# Fitting a minibinder to a Streptomyces peptidase inhibitor

The starting design is an 81-residue minibinder, modelled with its first strand lying along a strand of a peptidase inhibitor from Streptomyces. All the structures and binding outcomes here come from computation, and none has been measured in the lab.

The target sequence is MRFGKGAALVVASLALTTGTLAGPAWSAPAGSNDNSQASVDGVDGVPARGDGGDCAYGRLCLYTQPNFKGTRFDLYVCNDYRLVQWNGAGSAWNNQTVGTAASFKNRLFTVIDTIPGREVNGTIHGFSSYNFAPVWYAYNC

The starting binder is DDDDDTYIAYFKNKQNGGVTLYLMKKDDDGKTTYLTISNEDGKTKVTLSDSDDDDVKVSITLPKLTEAQMEALLKKLAKAI

Folding the sequences together gives this model.
Amino acid sequence: MRFGKGAALVVASLALTTGTLAGPAWSAPAGSNDNSQASVDGVDGVPARGDGGDCAYGRLCLYTQPNFKGTRFDLYVCNDYRLVQWNGAGSAWNNQTVGTAASFKNRLFTVIDTIPGREVNGTIHGFSSYNFAPVWYAYNC
Amino acid sequence: DDDDDTYIAYFKNKQNGGVTLYLMKKDDDGKTTYLTISNEDGKTKVTLSDSDDDDVKVSITLPKLTEAQMEALLKKLAKAI
Repeated sequence: MRFGKGAALVVASLALTTGTLAGPAWSAPAGSNDNSQASVDGVDGVPARGDGGDCAYGRLCLYTQPNFKGTRFDLYVCNDYRLVQWNGAGSAWNNQTVGTAASFKNRLFTVIDTIPGREVNGTIHGFSSYNFAPVWYAYNC
Repeated sequence: DDDDDTYIAYFKNKQNGGVTLYLMKKDDDGKTTYLTISNEDGKTKVTLSDSDDDDVKVSITLPKLTEAQMEALLKKLAKAI
């Protein structure tokens, strides 16, 4: 007779030994090439690991491709960061402290979208796919 | 034993309106295990994978969960950790 925690153990065992990754069916992200020249003023881009887990604690991370792929830009110091040549779909991982939201602003500094801050229970929020074309600034405060 | 970085992420796909729940556990070897629950196309997909093997996963399809049901699941998983 199997006990207690068998469902979690079975799923973990299957994932490690037998399964094939079956990702979501919403297809390849649109516009992934549109951000090939994208940069963030004052921030060096680095290659993304591709799974989103590379966003360090305390940062808002912007990715030039959906699903946390492409080039990662880590926004740490509180600022309105200028996004340059972001023309299509990317992604965002808000790994900042509890309650620290992120805002995307157009060229007039009007907030056009937000990402909630980390919840008290530790839950992280972000966008797995987002069209950055209208976004001129990311505000990480 | 709580050096493991276990965290939950709740992401929106603003292109298609889908929602994805990630439960992520990083072990002492730097390996990250991902449990992904995503609703789309009238279905809910549950997958399990890790950072060492892109092709290793479990895929289970369930009836579509609403966003509220996804949030309830998030809260239950957060409590279980």

Binder residues I8, Y10, K12 and K14 make backbone hydrogen bonds with the target between I124 and S129, much as neighbouring strands do in a sheet. The binder's Y7, F11 and M24 rest against target W93, while its K14 forms a salt bridge with target D113 and its Y34 hydrogen-bonds to target D51. Each variant is built on the best design so far, the current lead, and compared with it.

1. What does Y22->L do on the binder's second strand? It is predicted to improve binding. The tyrosine only grazes target F68, whereas the leucine settles against target W93. The pose shifts, and the backbone of binder N13 gains a hydrogen bond to target S128. A compact, nonpolar side chain probably suits the tryptophan's ring better than a long one with a polar tip. This variant becomes the current lead.

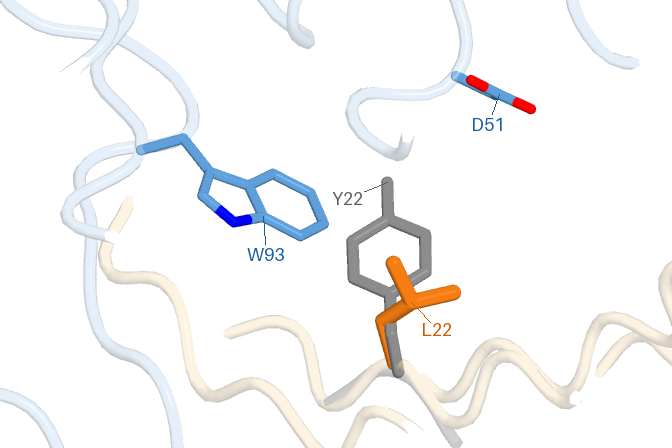
Y22->L near target D51 and W93, with the old side chain in gray, the new one in orange and target residues in blue. Dashes in these pictures mark polar contacts in a single prediction; some don't hold up in repeat predictions, and the text doesn't count them.

2. How does F11->L fare in the middle of the first strand? The modelled interaction gets stronger. Like the phenylalanine, the leucine touches target F68, W93 and G126, but it trades H125 for W26. As the binder moves, its A9 reaches target W93 and its L22 reaches target W26. The smaller side chain may let the binder nestle more closely among these aromatic rings. The replacement is kept, so the current lead now has both leucines.

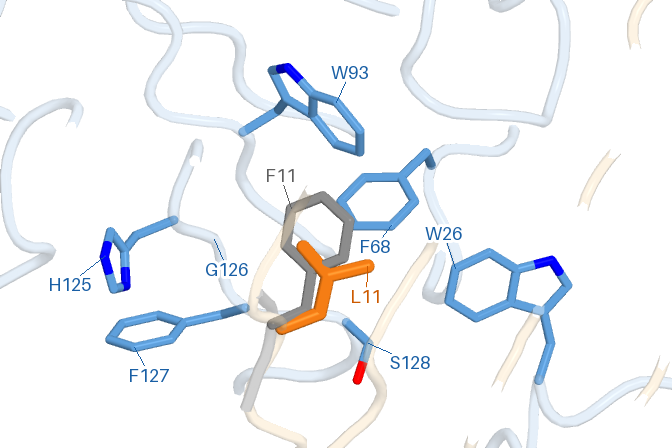
F11->L among target residues including W26, F68, W93 and G126.

3. What happens next door with Y10->E? Predicted binding stays about the same. The glutamate keeps the backbone hydrogen bonds to target I124 and G126 and still lies against H125. It also brings a negative charge near target E119, and the binder's helix loses touch with target N121 and T123, without a clear net cost. This position seems to contribute mainly through its backbone. The current lead keeps Y10.

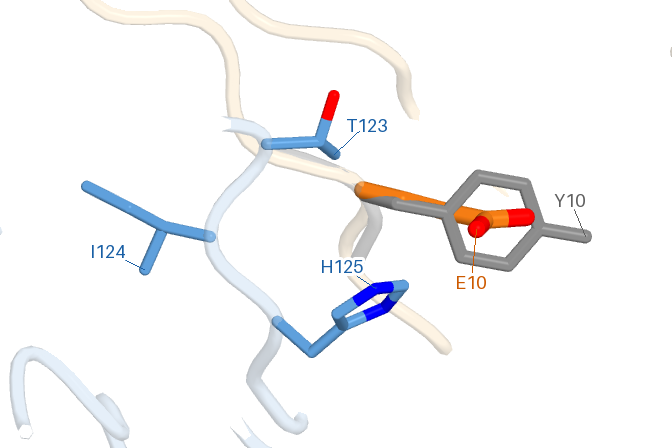
Y10->E beside target T123, I124 and H125.

4. What comes of N13->R, farther along the same strand? It is predicted to impair binding severely. In the current lead, the asparagine's backbone hydrogen-bonds to target S128. With arginine, the binder cannot be placed reliably, so there are no new contacts to interpret. A long, charged side chain may be hard to accommodate so close to the paired strands, though that is only an inference. N13 stays.

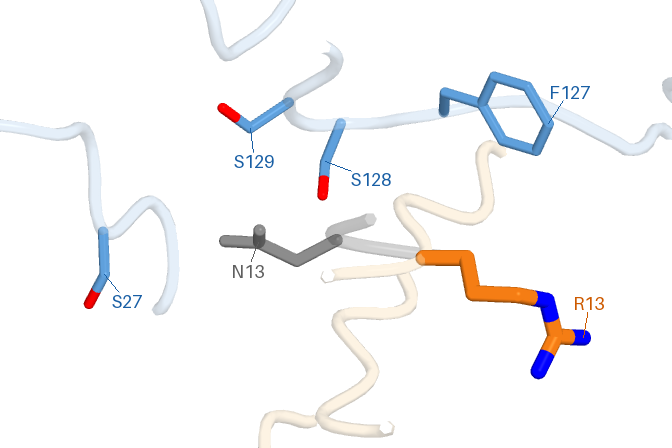
N13->R with target S27, F127, S128 and S129.

5. How does the second strand respond to L22->D? This variant comes out far behind in the prediction. The leucine lies against target W26 and W93, but the aspartate hydrogen-bonds to target S128, with the binder in a different pose. Burying a carboxylate against aromatic rings means stripping away its water for little return, which could explain why the original arrangement is lost. The leucine is retained.

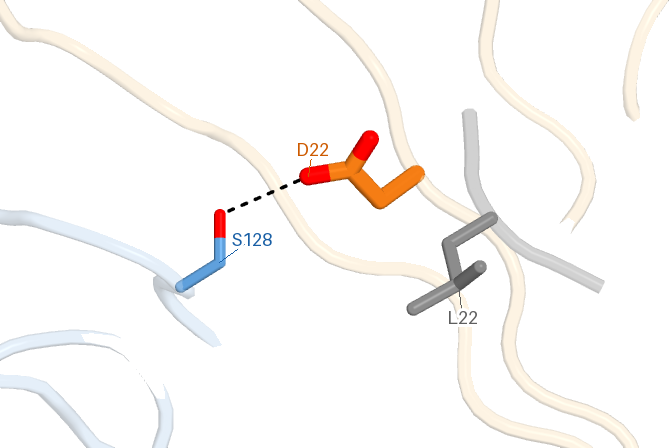
L22->D with target S128.

6. What is the effect of Y34->S on the third strand? The modelled interaction gets weaker. The tyrosine both leans on target D51 and hydrogen-bonds to it, while the serine merely brushes target F3. In the shifted pose, binder L11 and L22 lose target W26, and new contacts from binder L48 and L62 to target M1 and L14 do not compensate. Serine has a hydroxyl too, but probably lacks the reach to use it on D51. Y34 remains.

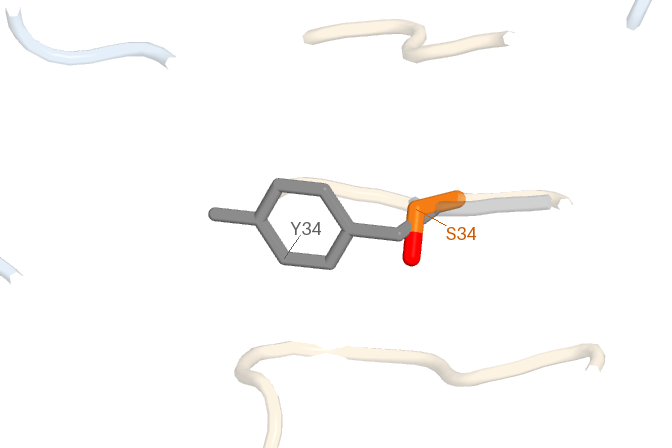
A close-up of Y34->S, with no target residue near enough to be drawn.

7. Does K12->Y make a difference on the first strand? The prediction is essentially level. The tyrosine preserves the backbone hydrogen bonds to target G126 and S128 and adds contact with H125 and F127. Meanwhile, binder L11 and L22 slip away from target W26, and binder L74 from target T123. The gains and losses may cancel, or the backbone pairing may simply matter more than either. The current lead is unchanged.

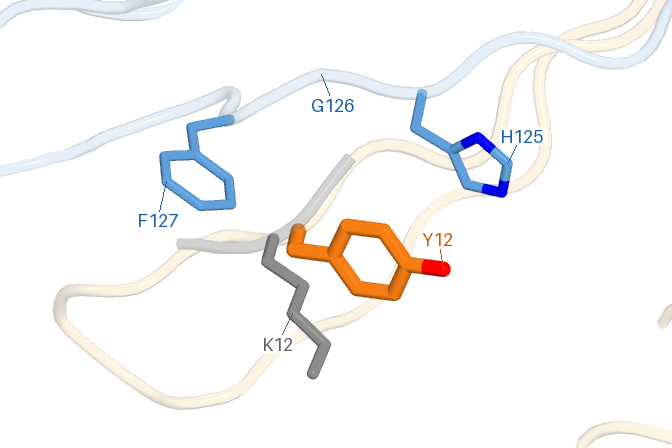
K12->Y next to target H125, G126 and F127.

8. What about K14->I, in the loop after that strand? Predicted binding again holds steady. The isoleucine gives up the salt bridge to target D113, but keeps the contacts with target F127 and Y130 and the backbone bond to S129. The binder also loses its contacts with target W26 and T123. Salt bridges near water often contribute little, and the lysine's hydrocarbon stem may be the part that counts here. K14 stays in place.

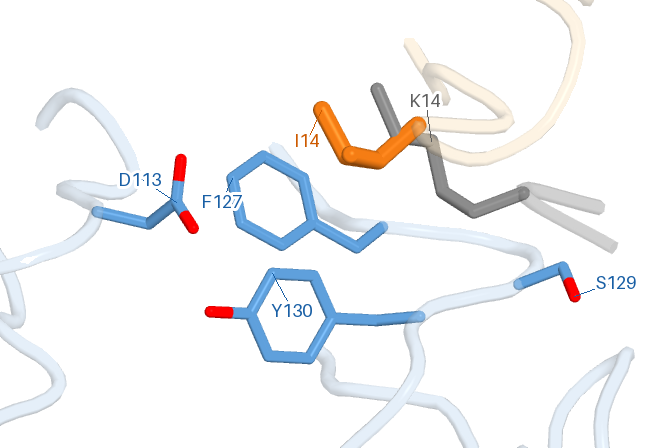
K14->I with target D113, F127, S129 and Y130.

9. Where does L22->T leave the design? It falls far behind in the prediction. Leucine's contacts with target W26 and W93 give way to a model with no dependable binding pose. Threonine is uncharged and generally comfortable in strands, but it is shorter than leucine and partly polar. Taken with the tyrosine and aspartate results, this suggests that the site wants a medium-sized, fully nonpolar side chain. L22 is kept.

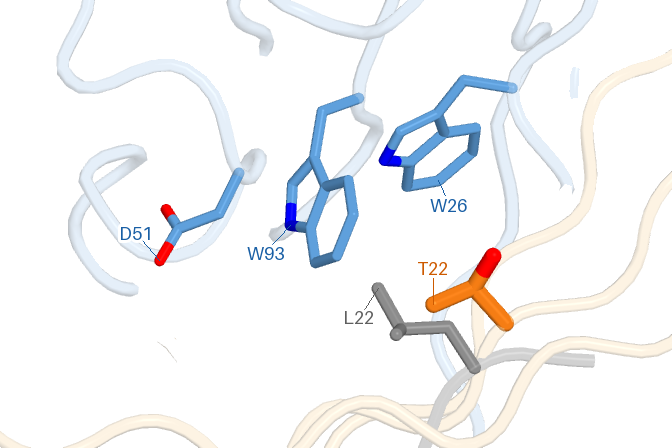
L22->T with target W26, D51 and W93.

10. What does D2->L do near the binder's N-terminus? The replacement is predicted to improve binding. The aspartate has no consistent contact with the target, and the leucine makes only a glancing one with target N121. The pose shifts, separating binder L22 from target W26 and binder L74 and A78 from target T123 and N121. These contacts do not explain the gain, which may be an indirect effect on how the binder sits. L2 joins L11 and L22 in the current lead.

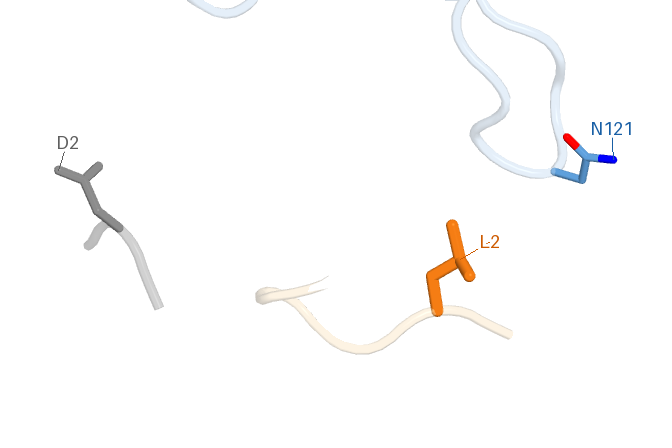
D2->L near target N121.

11. How does Y34->T play out on the third strand? The modelled interaction weakens. In the current lead, the tyrosine lies across target G23, P24 and D51 and hydrogen-bonds to D51, but the threonine finds no lasting partner. Binder Y7 gains target W93, while binder L11 loses target W26 and binder L22 loses target P24 and W93. As with serine, a short side chain seems unable to span the gap, and the tyrosine may help hold the neighbouring leucines in position. Y34 stays.

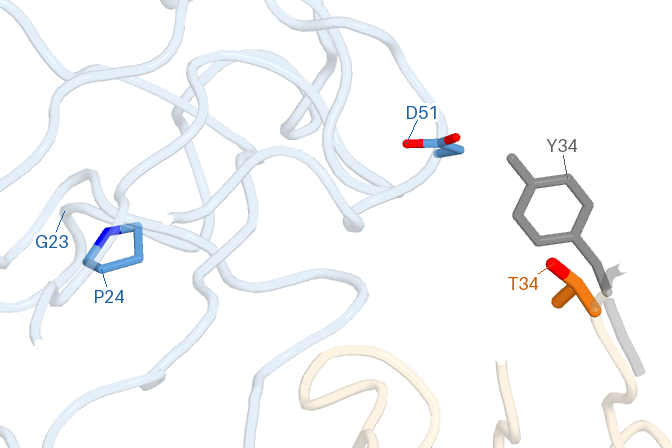
Y34->T with target G23, P24 and D51.

12. What follows from L2->T at the N-terminal end? This variant comes out behind in the prediction. The faint contact with target N121 disappears, and the shifted binder loses the hydrogen bond from its Q15 to target S129, along with L11's contact with target W26 and L22's with target P24. Threonine is also uncharged, so removing aspartate's charge is unlikely to be the whole reason for leucine's advantage. Size or hydrophobicity may matter, though the local contacts say little about why. The current lead keeps L2.

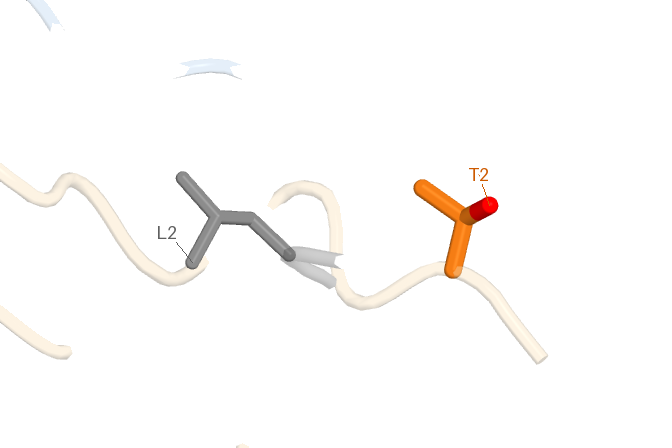
A close-up of L2->T, with no target residue within drawing range.

13. Does D54->A matter in one of the binder's loops? It leaves predicted binding much as it was. Aspartate and alanine both just skim target A22. At the rim of the interface, a side chain can probably remain surrounded by water, so losing its charge has little consequence. The replacement is not carried forward.

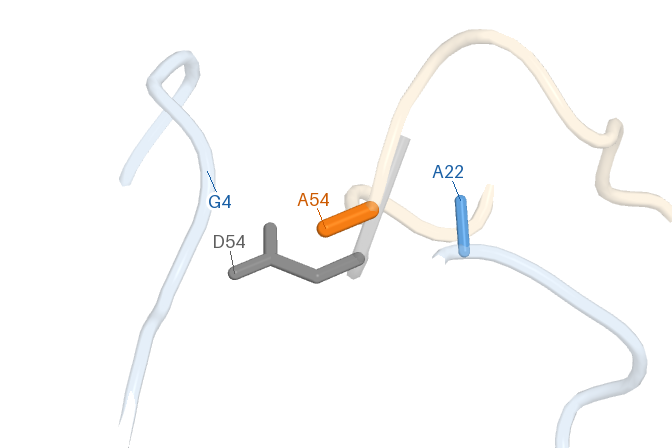
D54->A near target G4 and A22.

14. How does the first strand take L11->Y? The modelled interaction gets much weaker. The tyrosine still touches target W93 and G126 and adds S128, but it loses W26 and F68. Binder I8 picks up target T123, while binder L22 comes away from target P24 and W93, and binder M24 from target G53. Leucine has now come out ahead of both phenylalanine and tyrosine, suggesting that a ring is too bulky here. Tyrosine's hydroxyl may add the cost of burying a polar group. L11 remains.

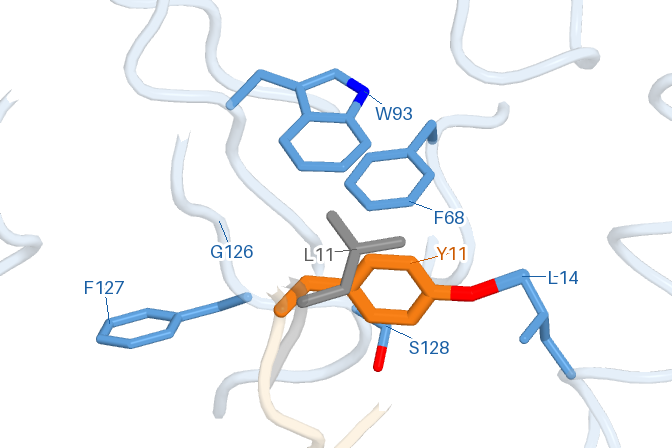
L11->Y among target residues including F68, W93, G126 and S128.

15. What does K12->I change along the paired strands? Predicted binding hardly moves. The isoleucine loses the lysine's contact with target F127 and an additional hydrogen bond to S128, yet the backbone pairing with target G126 and S128 survives. Lysine, tyrosine and isoleucine all perform similarly, which points to the backbone as this position's main contribution. The current lead retains K12.

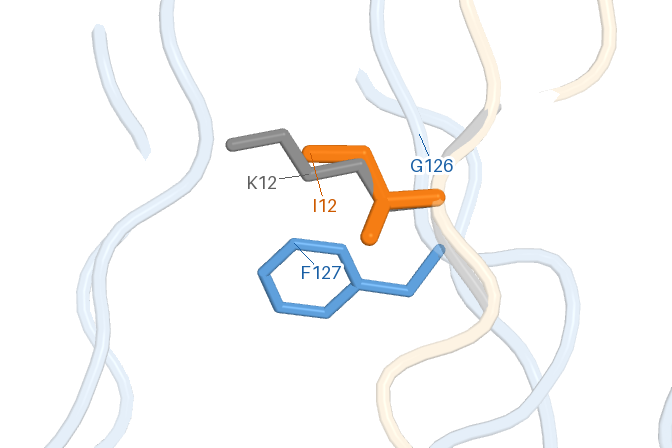
K12->I beside target G126 and F127.

16. What is the result of Q15->K in the loop after the first strand? It is predicted to impair binding. The glutamine rests against target S129 and hydrogen-bonds to it, whereas the lysine makes only slight contact. Binder M24 loses target G53 and W93, and binder E40 loses its hydrogen bond to target S27. Renewed contacts from binder Y7 and the helix do not make up the difference. Glutamine's neutral amide, which can both donate and accept hydrogen bonds, probably suits this serine better than a charged amine does. Q15 is kept.

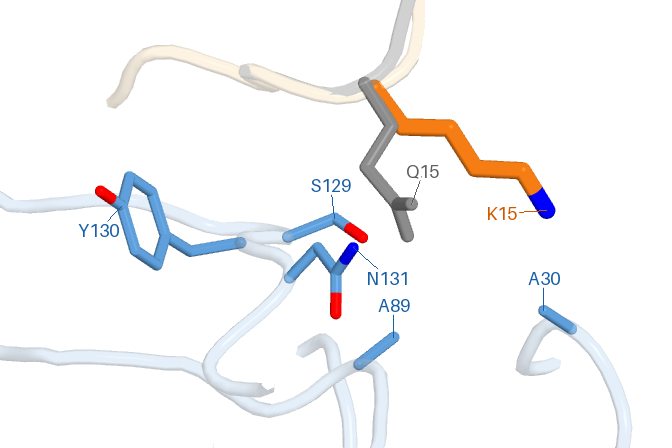
Q15->K with target residues including S129, Y130 and N131.

The best design overall carries D2->L/F11->L/Y22->L. It comes out far ahead of the starting design in the prediction, and its interface is modelled with confidence.

Its sequence is DLDDDTYIAYLKNKQNGGVTLLLMKKDDDGKTTYLTISNEDGKTKVTLSDSDDDDVKVSITLPKLTEAQMEALLKKLAKAI

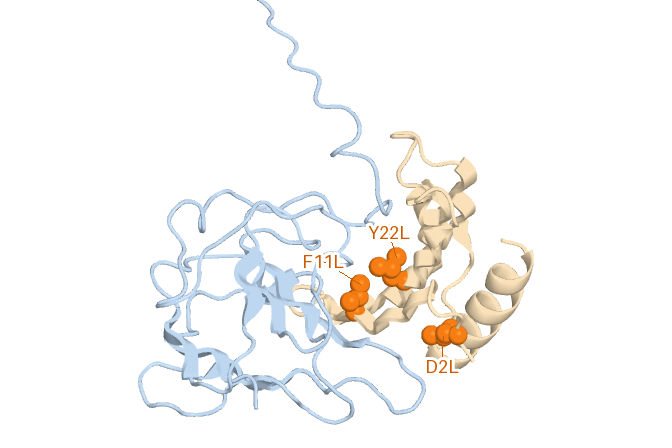
The final complex, with the target in pale blue, the binder in pale orange and the side chains that differ from the start as orange spheres.

The predictions favor a binder that pairs its backbone, from position 8 to 14, with the target from I124 to S129. Binder positions 10, 12 and 14 accept the other side chains tried, and even the salt bridge to target D113 appears dispensable. Position 13 calls for more caution, with asparagine strongly preferred over arginine.

Beside that strand, the hydrophobic patch around target W93 favors medium-sized nonpolar side chains, with leucine the best tried at binder positions 11 and 22. Aromatic rings do less well at both, and tyrosine at 11 and aspartate or threonine at 22 are especially costly in the models.

Around the patch, the predictions favor tyrosine at binder position 34, where it can reach target D51, over short serine or threonine. They also prefer glutamine to lysine at position 15, facing target S129. Leucine is favored over aspartate and threonine at position 2, although its sparse contacts leave the reason uncertain.